An arginine on one helix of LarB, the nickel pincer cofactor biosynthesis protein from Methanopyri, stands out at this site: its charged side chain sits beside a stretch of leucine, proline and methionine. The binder facing it is a 93-residue helical minibinder. None of these designs has been made or tested, so all structures and binding effects are predictions.

Target: MVMAEGKTPEQVSEALEALLRSEGIAIASRVDPELLDDLEIPEDADVEYDEAGRVLVLKDPEYEPPYRGGRVGAVAAGTSDLPYLSECATVLEALGIEVHTEIDVGVAGPHRLLAAVRRLRKFRPHAVVAAAGMDGTMPVALNAMLDVPVIGLPTPVGYGLGGSGEAALLGMLQSCSPGLVVVNVANGIGAAAAAVKIVRVCLEGEKPSKKPRNSRR

Starting binder: GNPYFSPQDAAYIASEKDPAEYFEHIDLLQRLIAGAEGLRDGLIRLVRENEGDKGNRAAQHIVALARQLIVATEEDIMHLKVFLQRVQEAYNS

Here is the predicted structure of the unmutated complex.
Amino acid sequence: MVMAEGKTPEQVSEALEALLRSEGIAIASRVDPELLDDLEIPEDADVEYDEAGRVLVLKDPEYEPPYRGGRVGAVAAGTSDLPYLSECATVLEALGIEVHTEIDVGVAGPHRLLAAVRRLRKFRPHAVVAAAGMDGTMPVALNAMLDVPVIGLPTPVGYGLGGSGEAALLGMLQSCSPGLVVVNVANGIGAAAAAVKIVRVCLEGEKPSKKPRNSRR
Amino acid sequence: GNPYFSPQDAAYIASEKDPAEYFEHIDLLQRLIAGAEGLRDGLIRLVRENEGDKGNRAAQHIVALARQLIVATEEDIMHLKVFLQRVQEAYNS
Repeated sequence: MVMAEGKTPEQVSEALEALLRSEGIAIASRVDPELLDDLEIPEDADVEYDEAGRVLVLKDPEYEPPYRGGRVGAVAAGTSDLPYLSECATVLEALGIEVHTEIDVGVAGPHRLLAAVRRLRKFRPHAVVAAAGMDGTMPVALNAMLDVPVIGLPTPVGYGLGGSGEAALLGMLQSCSPGLVVVNVANGIGAAAAAVKIVRVCLEGEKPSKKPRNSRR
Repeated sequence: GNPYFSPQDAAYIASEKDPAEYFEHIDLLQRLIAGAEGLRDGLIRLVRENEGDKGNRAAQHIVALARQLIVATEEDIMHLKVFLQRVQEAYNS
């Protein structure tokens, strides 16, 4: 459950309470510390705030995360990509998904990137989110070396055209790496949503065979 | 982006005693080069398809962005290829 930024503190507080009552969990994105101070948070909610990712998570104490057993690799090419990756990782963890993080694994250090790939393979992720600025070759390499879906998260990190994230986005979209999927610039929530869909499918496929399904797609 | 290749990284890879470890590094480097070449080629195609549409501000913006990224990508390709060659020469010496 994801909240859009650009609302008043009253609007955010009302939406969070409604989600918490209906779903047992409420997640708000783009929550700066100043907004957090103005929110009315139910006293009995479990509260987690990721300042770097600007994500607020509220849970009922009895909330059962729906995606336990889910595993996602979270990879940042450079440390400046971390806020965007953290937004994604915090949402995934709130839903019960285990996140394995690799940092500073851009193409400038090939042995570090290979070591990260080996650790990711041992982790056995259902999907990988790869955050990168202008250096668009790291997500491409990961996609080629891993047997699981890779989600490219372009970041607005760098100077000039790299600072808007347009170079990262264009680089990922124009790459010749079949199977690499890309979300919009700085969209850690969108990356998390995509990863959740993949995890959901993987967890369902891991269940023992039962009777035939008749549900609509 | 401008990749940073450490001379220590090249020496480290070339000193691998286990051939499987060495060839995994070679495979990674080759995948990085192929990816960068594919990106460059796609960007060149994008420029060719759009550069003649001079009255289209969005097309011209994409062309300008693509040309800048082609320059950076060609530098990456050059550095990766030189690095790969040095690693292979050191290992085979």

That arginine is target R118, which starts out paired with binder E21 and E24. Mutations are always in the binder, and "the parent" means the best design so far.

## Mutant 1: A36L

Under A36L, predicted affinity moves sharply upward. This helix 2 position only grazes target T137 with either side chain, so direct contact explains little. Elsewhere, binder E16 gains a salt bridge to target R118, and binder R31 trades a backbone hydrogen bond with target A144 for a salt bridge to D147, while nearing the like-charged R121. The leucine may change how the helix sits. This becomes the parent.

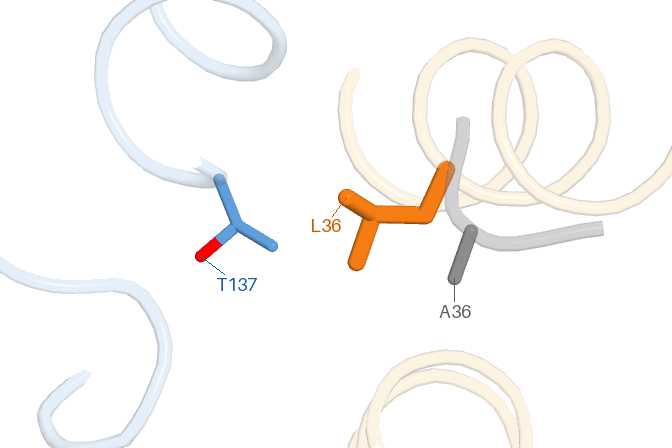
A36L beside target T137, with the old side chain gray, the new one orange and target residues blue. Throughout, dashed lines are the polar contacts of just the one model drawn; the description keeps to bonds found in a majority of the models.

## Mutant 2: D9S, L28I, L65W

The change is D9S, L28I and L65W, and the predicted hold is far looser. In the parent, binder D9 touches target H111, binder L28 lies against target L114, V117 and M145, and binder L65 meets target L161. The mutant cannot be placed reliably, so poor fit of the branched isoleucine or bulky tryptophan is only a guess.

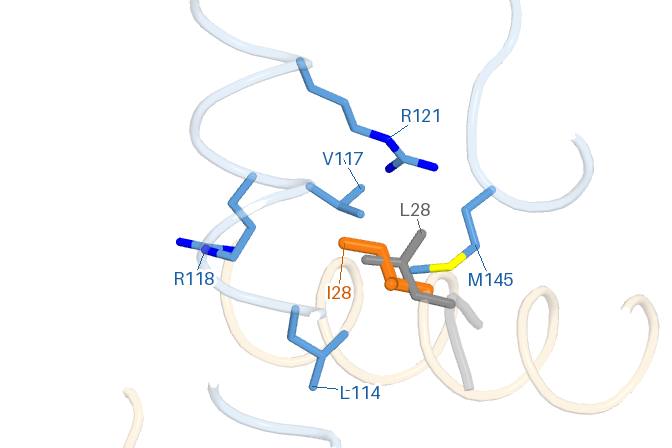
L28I with target L114, V117, R118, R121 and M145.

## Mutant 3: Y12F, E24S

For the Y12F, E24S variant, modelled binding is weaker than the parent's. Binder F12 loses the tyrosine's steady contact with target H111, and the short, neutral S24 gives up salt bridges to target R118 and R121. Lost charge pairing is a plausible cause, though neither mutation is isolated.

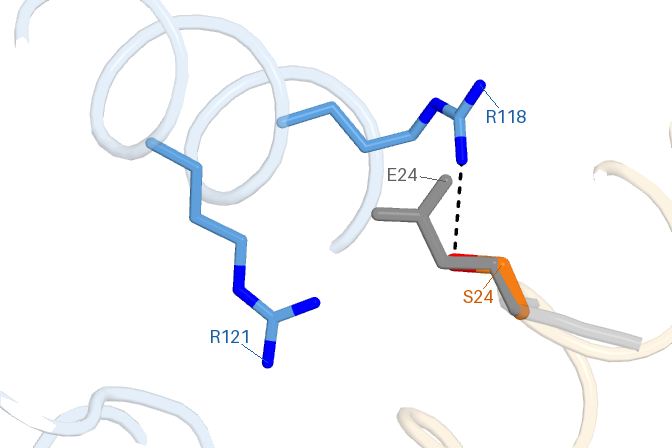
E24S with target R118 and R121.

## Mutant 4: R31M

R31M is predicted to be strongly affinity-reducing. The helix 2 arginine lies along target A144 and M145 and pairs with D147, whereas methionine keeps only the M145 contact. Removing a positive charge near target R121 apparently cannot make up for that, which suggests the position needs its charged tip as well as its greasy stem.

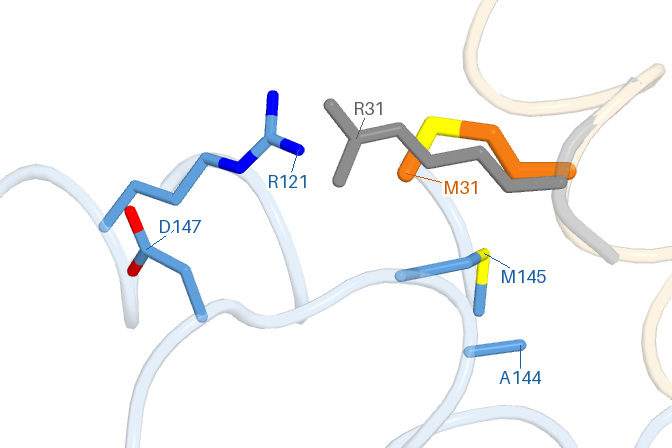
R31M with target R121, A144, M145 and D147.

## Mutant 5: R31T, L65K, F83W

The binder is altered by R31T, L65K and F83W, and its computed grip loosens greatly. Binder T31 loses the bridge to target D147. On helix 3, K65 exchanges packing against target L161 for a salt bridge to E166, while W83 meets target P110 as phenylalanine does. Given R31M, losing the arginine could account for much of the drop.

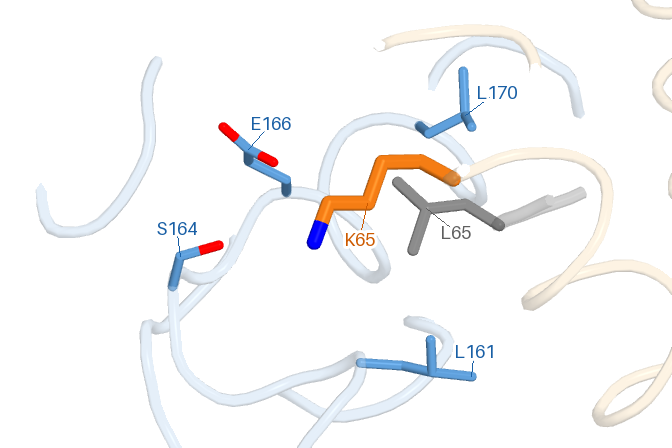
L65K with target L161, S164, E166 and L170.

## Mutant 6: L29M

With L29M, expected affinity moves downward. Both side chains rest on target L114 from helix 2, so the contacts do not explain the loss. The more flexible methionine may cost more to hold in place.

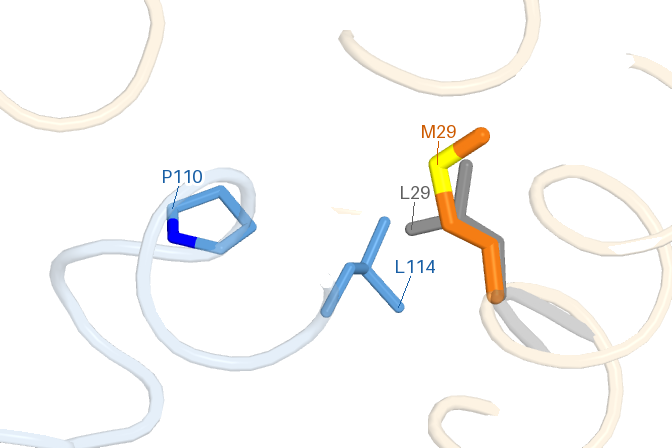
L29M with target P110 and L114.

## Mutant 7: R31K, L39I, L46F

Changing helix 2 by R31K, L39I and L46F makes the predicted hold much looser. Besides the R31 contacts, this puts at risk binder L39 against target V140, G171 and Q174, and binder L46 against target L170 and Q174. No dependable bound structure emerges, so the damage cannot be located, but preserving charge and hydrophobicity seems insufficient.

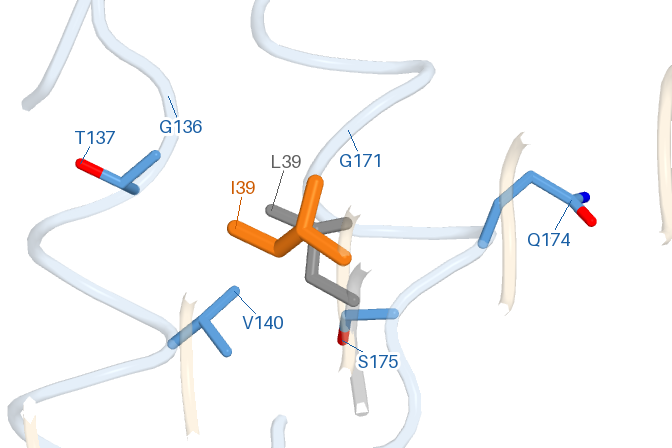
L39I with target G136, T137, V140, G171, Q174 and S175.

## Mutant 8: Y12N

The Y12N variant has modelled binding about on par with the parent's. The helix 1 tyrosine leans on target H111, which asparagine hardly reaches. The ring therefore looks dispensable here, hinting that E24S is the costlier part of mutant 3. The parent stays.

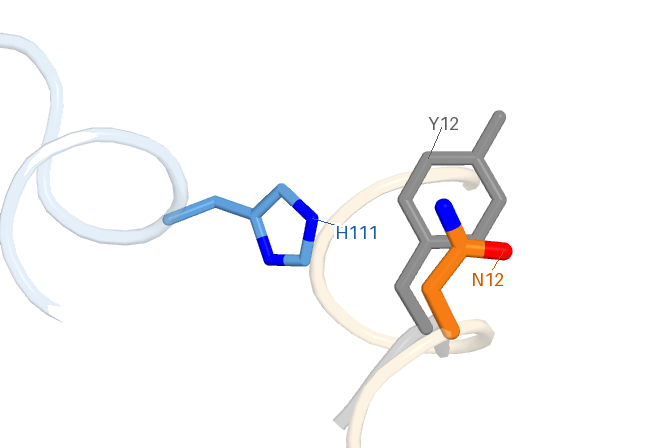
Y12N with target H111.

## Mutant 9: G38S, L39V, A66G

G38S, L39V and A66G together are classed as strongly affinity-reducing in the prediction. In the parent, binder G38 skims target Q174 and binder A66 skims target L170. Valine could shorten the reach of binder position 39 toward target V140, G171 and Q174, and glycine could destabilize helix 3. With the mutant's placement uncertain, both ideas remain conjecture.

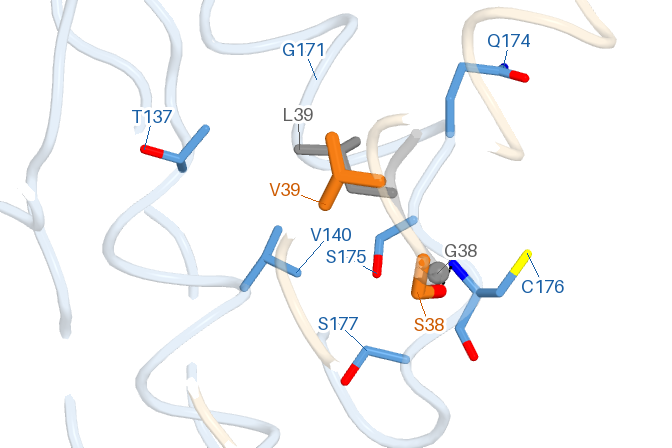
L39V and G38S with target T137, V140, G171 and Q174 through S177.

## Mutant 10: D9N, E21D

Altering the binder by D9N and E21D leaves its predicted grip roughly as it is. Binder N9 still touches target H111, and D21 keeps the salt bridge to target R118, so a shorter acid appears adequate. New contacts from binder Y4 to target G109 and R112 bring no evident net benefit. Neither mutation is kept.

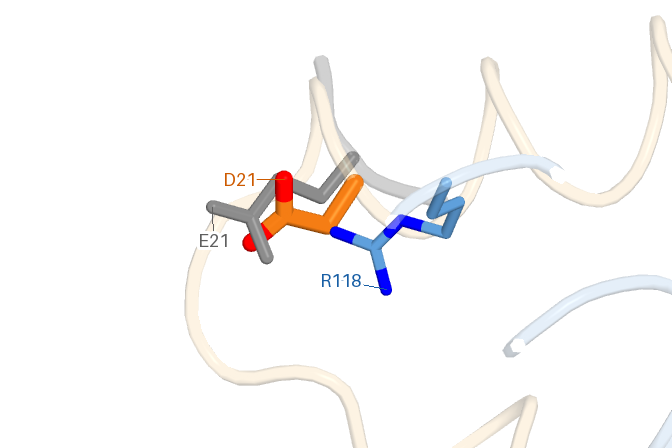
E21D with target R118.

## Mutant 11: E16L

Under E16L, computed affinity rises. This loop residue gives up its salt bridge to target R118, and leucine finds no lasting partner. The benefit may come through helix 1, where binder Q8 now touches target H111, D9 hydrogen bonds to that histidine, and Y12 reaches target L114. E16L joins A36L in the parent.

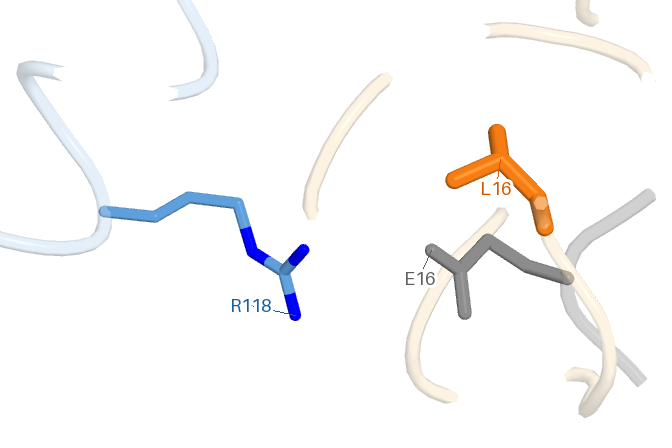
E16L with target R118.

## Mutant 12: I62K, A72R

The change is I62K plus A72R on helix 3, and the predicted hold is tighter. Position 62 only brushes target L170 before and after. Binder R72 forms a salt bridge with target D135, which alanine scarcely reaches, and binder D76 no longer sits close to that acid. Better charge matching is the likely reason, although the mutations are not separated. Both carry forward.

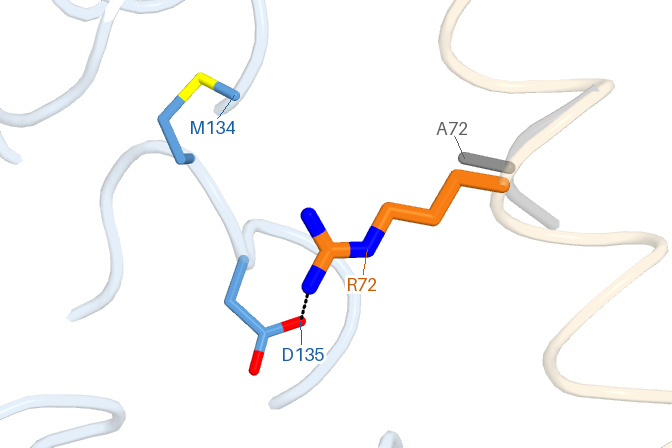
A72R with target M134 and D135.

## Mutant 13: L65H, F83Q

For the L65H, F83Q variant, expected binding is far weaker than the parent's. Binder L65 covers target L161, E166, A167 and L170, while histidine just grazes A167 and L170. Binder Q83 keeps target P110 but loses the phenylalanine's contact with L114. Both mutations put polar groups on largely nonpolar surface, and either could be responsible.

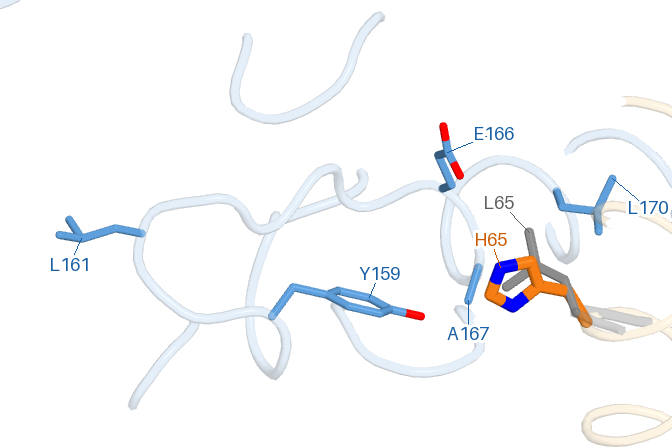
L65H with target Y159, L161, E166, A167 and L170.

## Mutant 14: L28A, L29F, R45H

L28A, L29F and R45H are predicted to be heavily affinity-reducing as a set. Binder A28 loses target L114 and V117 and hardly reaches M145. Binder F29 adds target P110 to its L114 contact, and H45 loses a marginal contact with target C176. The bridge from binder E24 to target R118 also goes. The gap left at position 28 is a reasonable suspect.

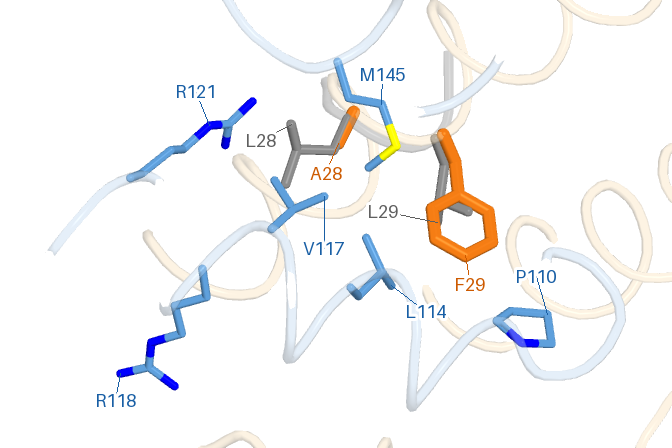
L28A and L29F with target P110, L114, V117, R118, R121 and M145.

## Mutant 15: L36A, H61S

The binder takes L36A and H61S, and its modelled grip slackens greatly. Binder A36 loses a light contact with target V107, S61 loses the histidine's hydrogen bond to target E166, and like charges again approach each other across the interface. This agrees with mutant 1 in favoring leucine at 36, though H61S may contribute.

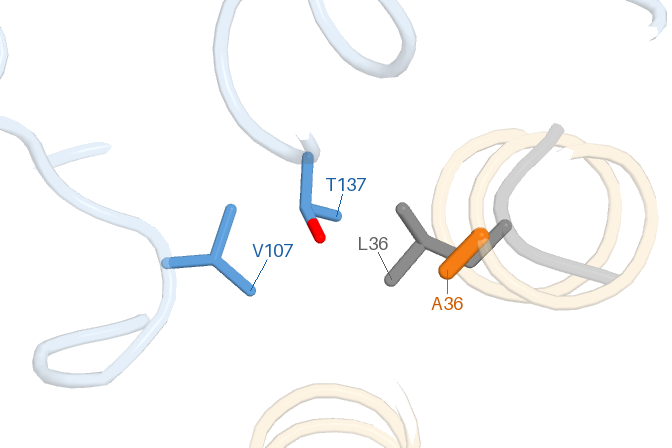
L36A with target V107 and T137.

## Mutant 16: L32A, G35A, L65I

Under L32A, G35A and L65I, predicted affinity moves upward. Binder A32 keeps target A141 and M145 but releases L113, while A35 lightly meets target V140, A144 and now S177. Binder I65 keeps target E166, A167 and L170 but releases L161. Meanwhile, binder L36 settles against target T137. A smaller residue at 32 and a helix-favoring alanine at 35 might seat helix 2 better, but the credit cannot be divided. All three are kept.

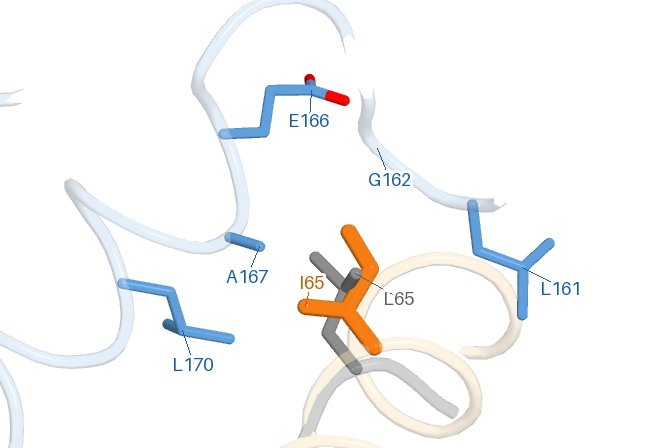
L65I with target L161, G162, E166, A167 and L170.

## What the target wants

The best design is mutant 16, which carries E16L, L32A, G35A, A36L, I62K, L65I and A72R. It is predicted to bind far better than the start, with a confidently modelled interface.

Final binder: GNPYFSPQDAAYIASLKDPAEYFEHIDLLQRAIAALEGLRDGLIRLVRENEGDKGNRAAQHKVAIARQLIVRTEEDIMHLKVFLQRVQEAYNS

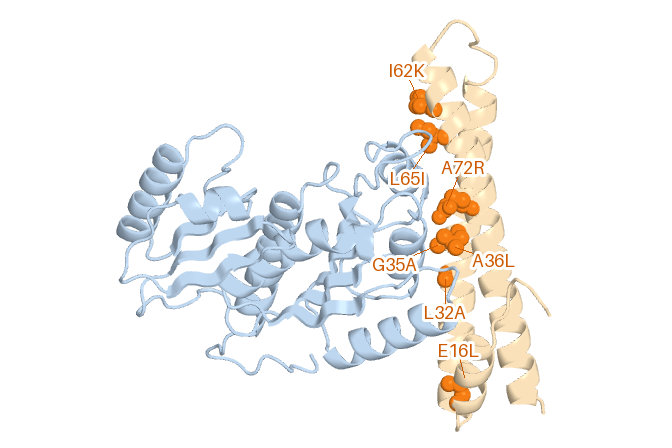
The final complex, with the target pale blue, the binder pale orange and side chains that differ from the start as orange spheres.

The predictions favor an aliphatic face on binder helix 2. Single mutations support leucine at 36, near target T137, and at 29, against target L114. Evidence for binder L28 and L39 comes only from combined mutations, as does the preference on helix 3 for leucine or isoleucine at 65, over target A167 and L170, and phenylalanine at 83, over target P110 and L114.

Around that face they favor matched charges: above all binder R31 opposite target D147, and probably acids at 21 and 24 facing the target's R118 and R121 patch. Arginine at 72 may help near target D135, although that bridge does not persist in the final model. Binder position 12 tolerates losing its ring, and position 16 does better with leucine than with a salt-bridging glutamate.

The predictions argue against replacing R31 and, less certainly, against shrinking L28, putting beta-branched residues at 28 or 39, or placing polar or bulky aromatic side chains at 65.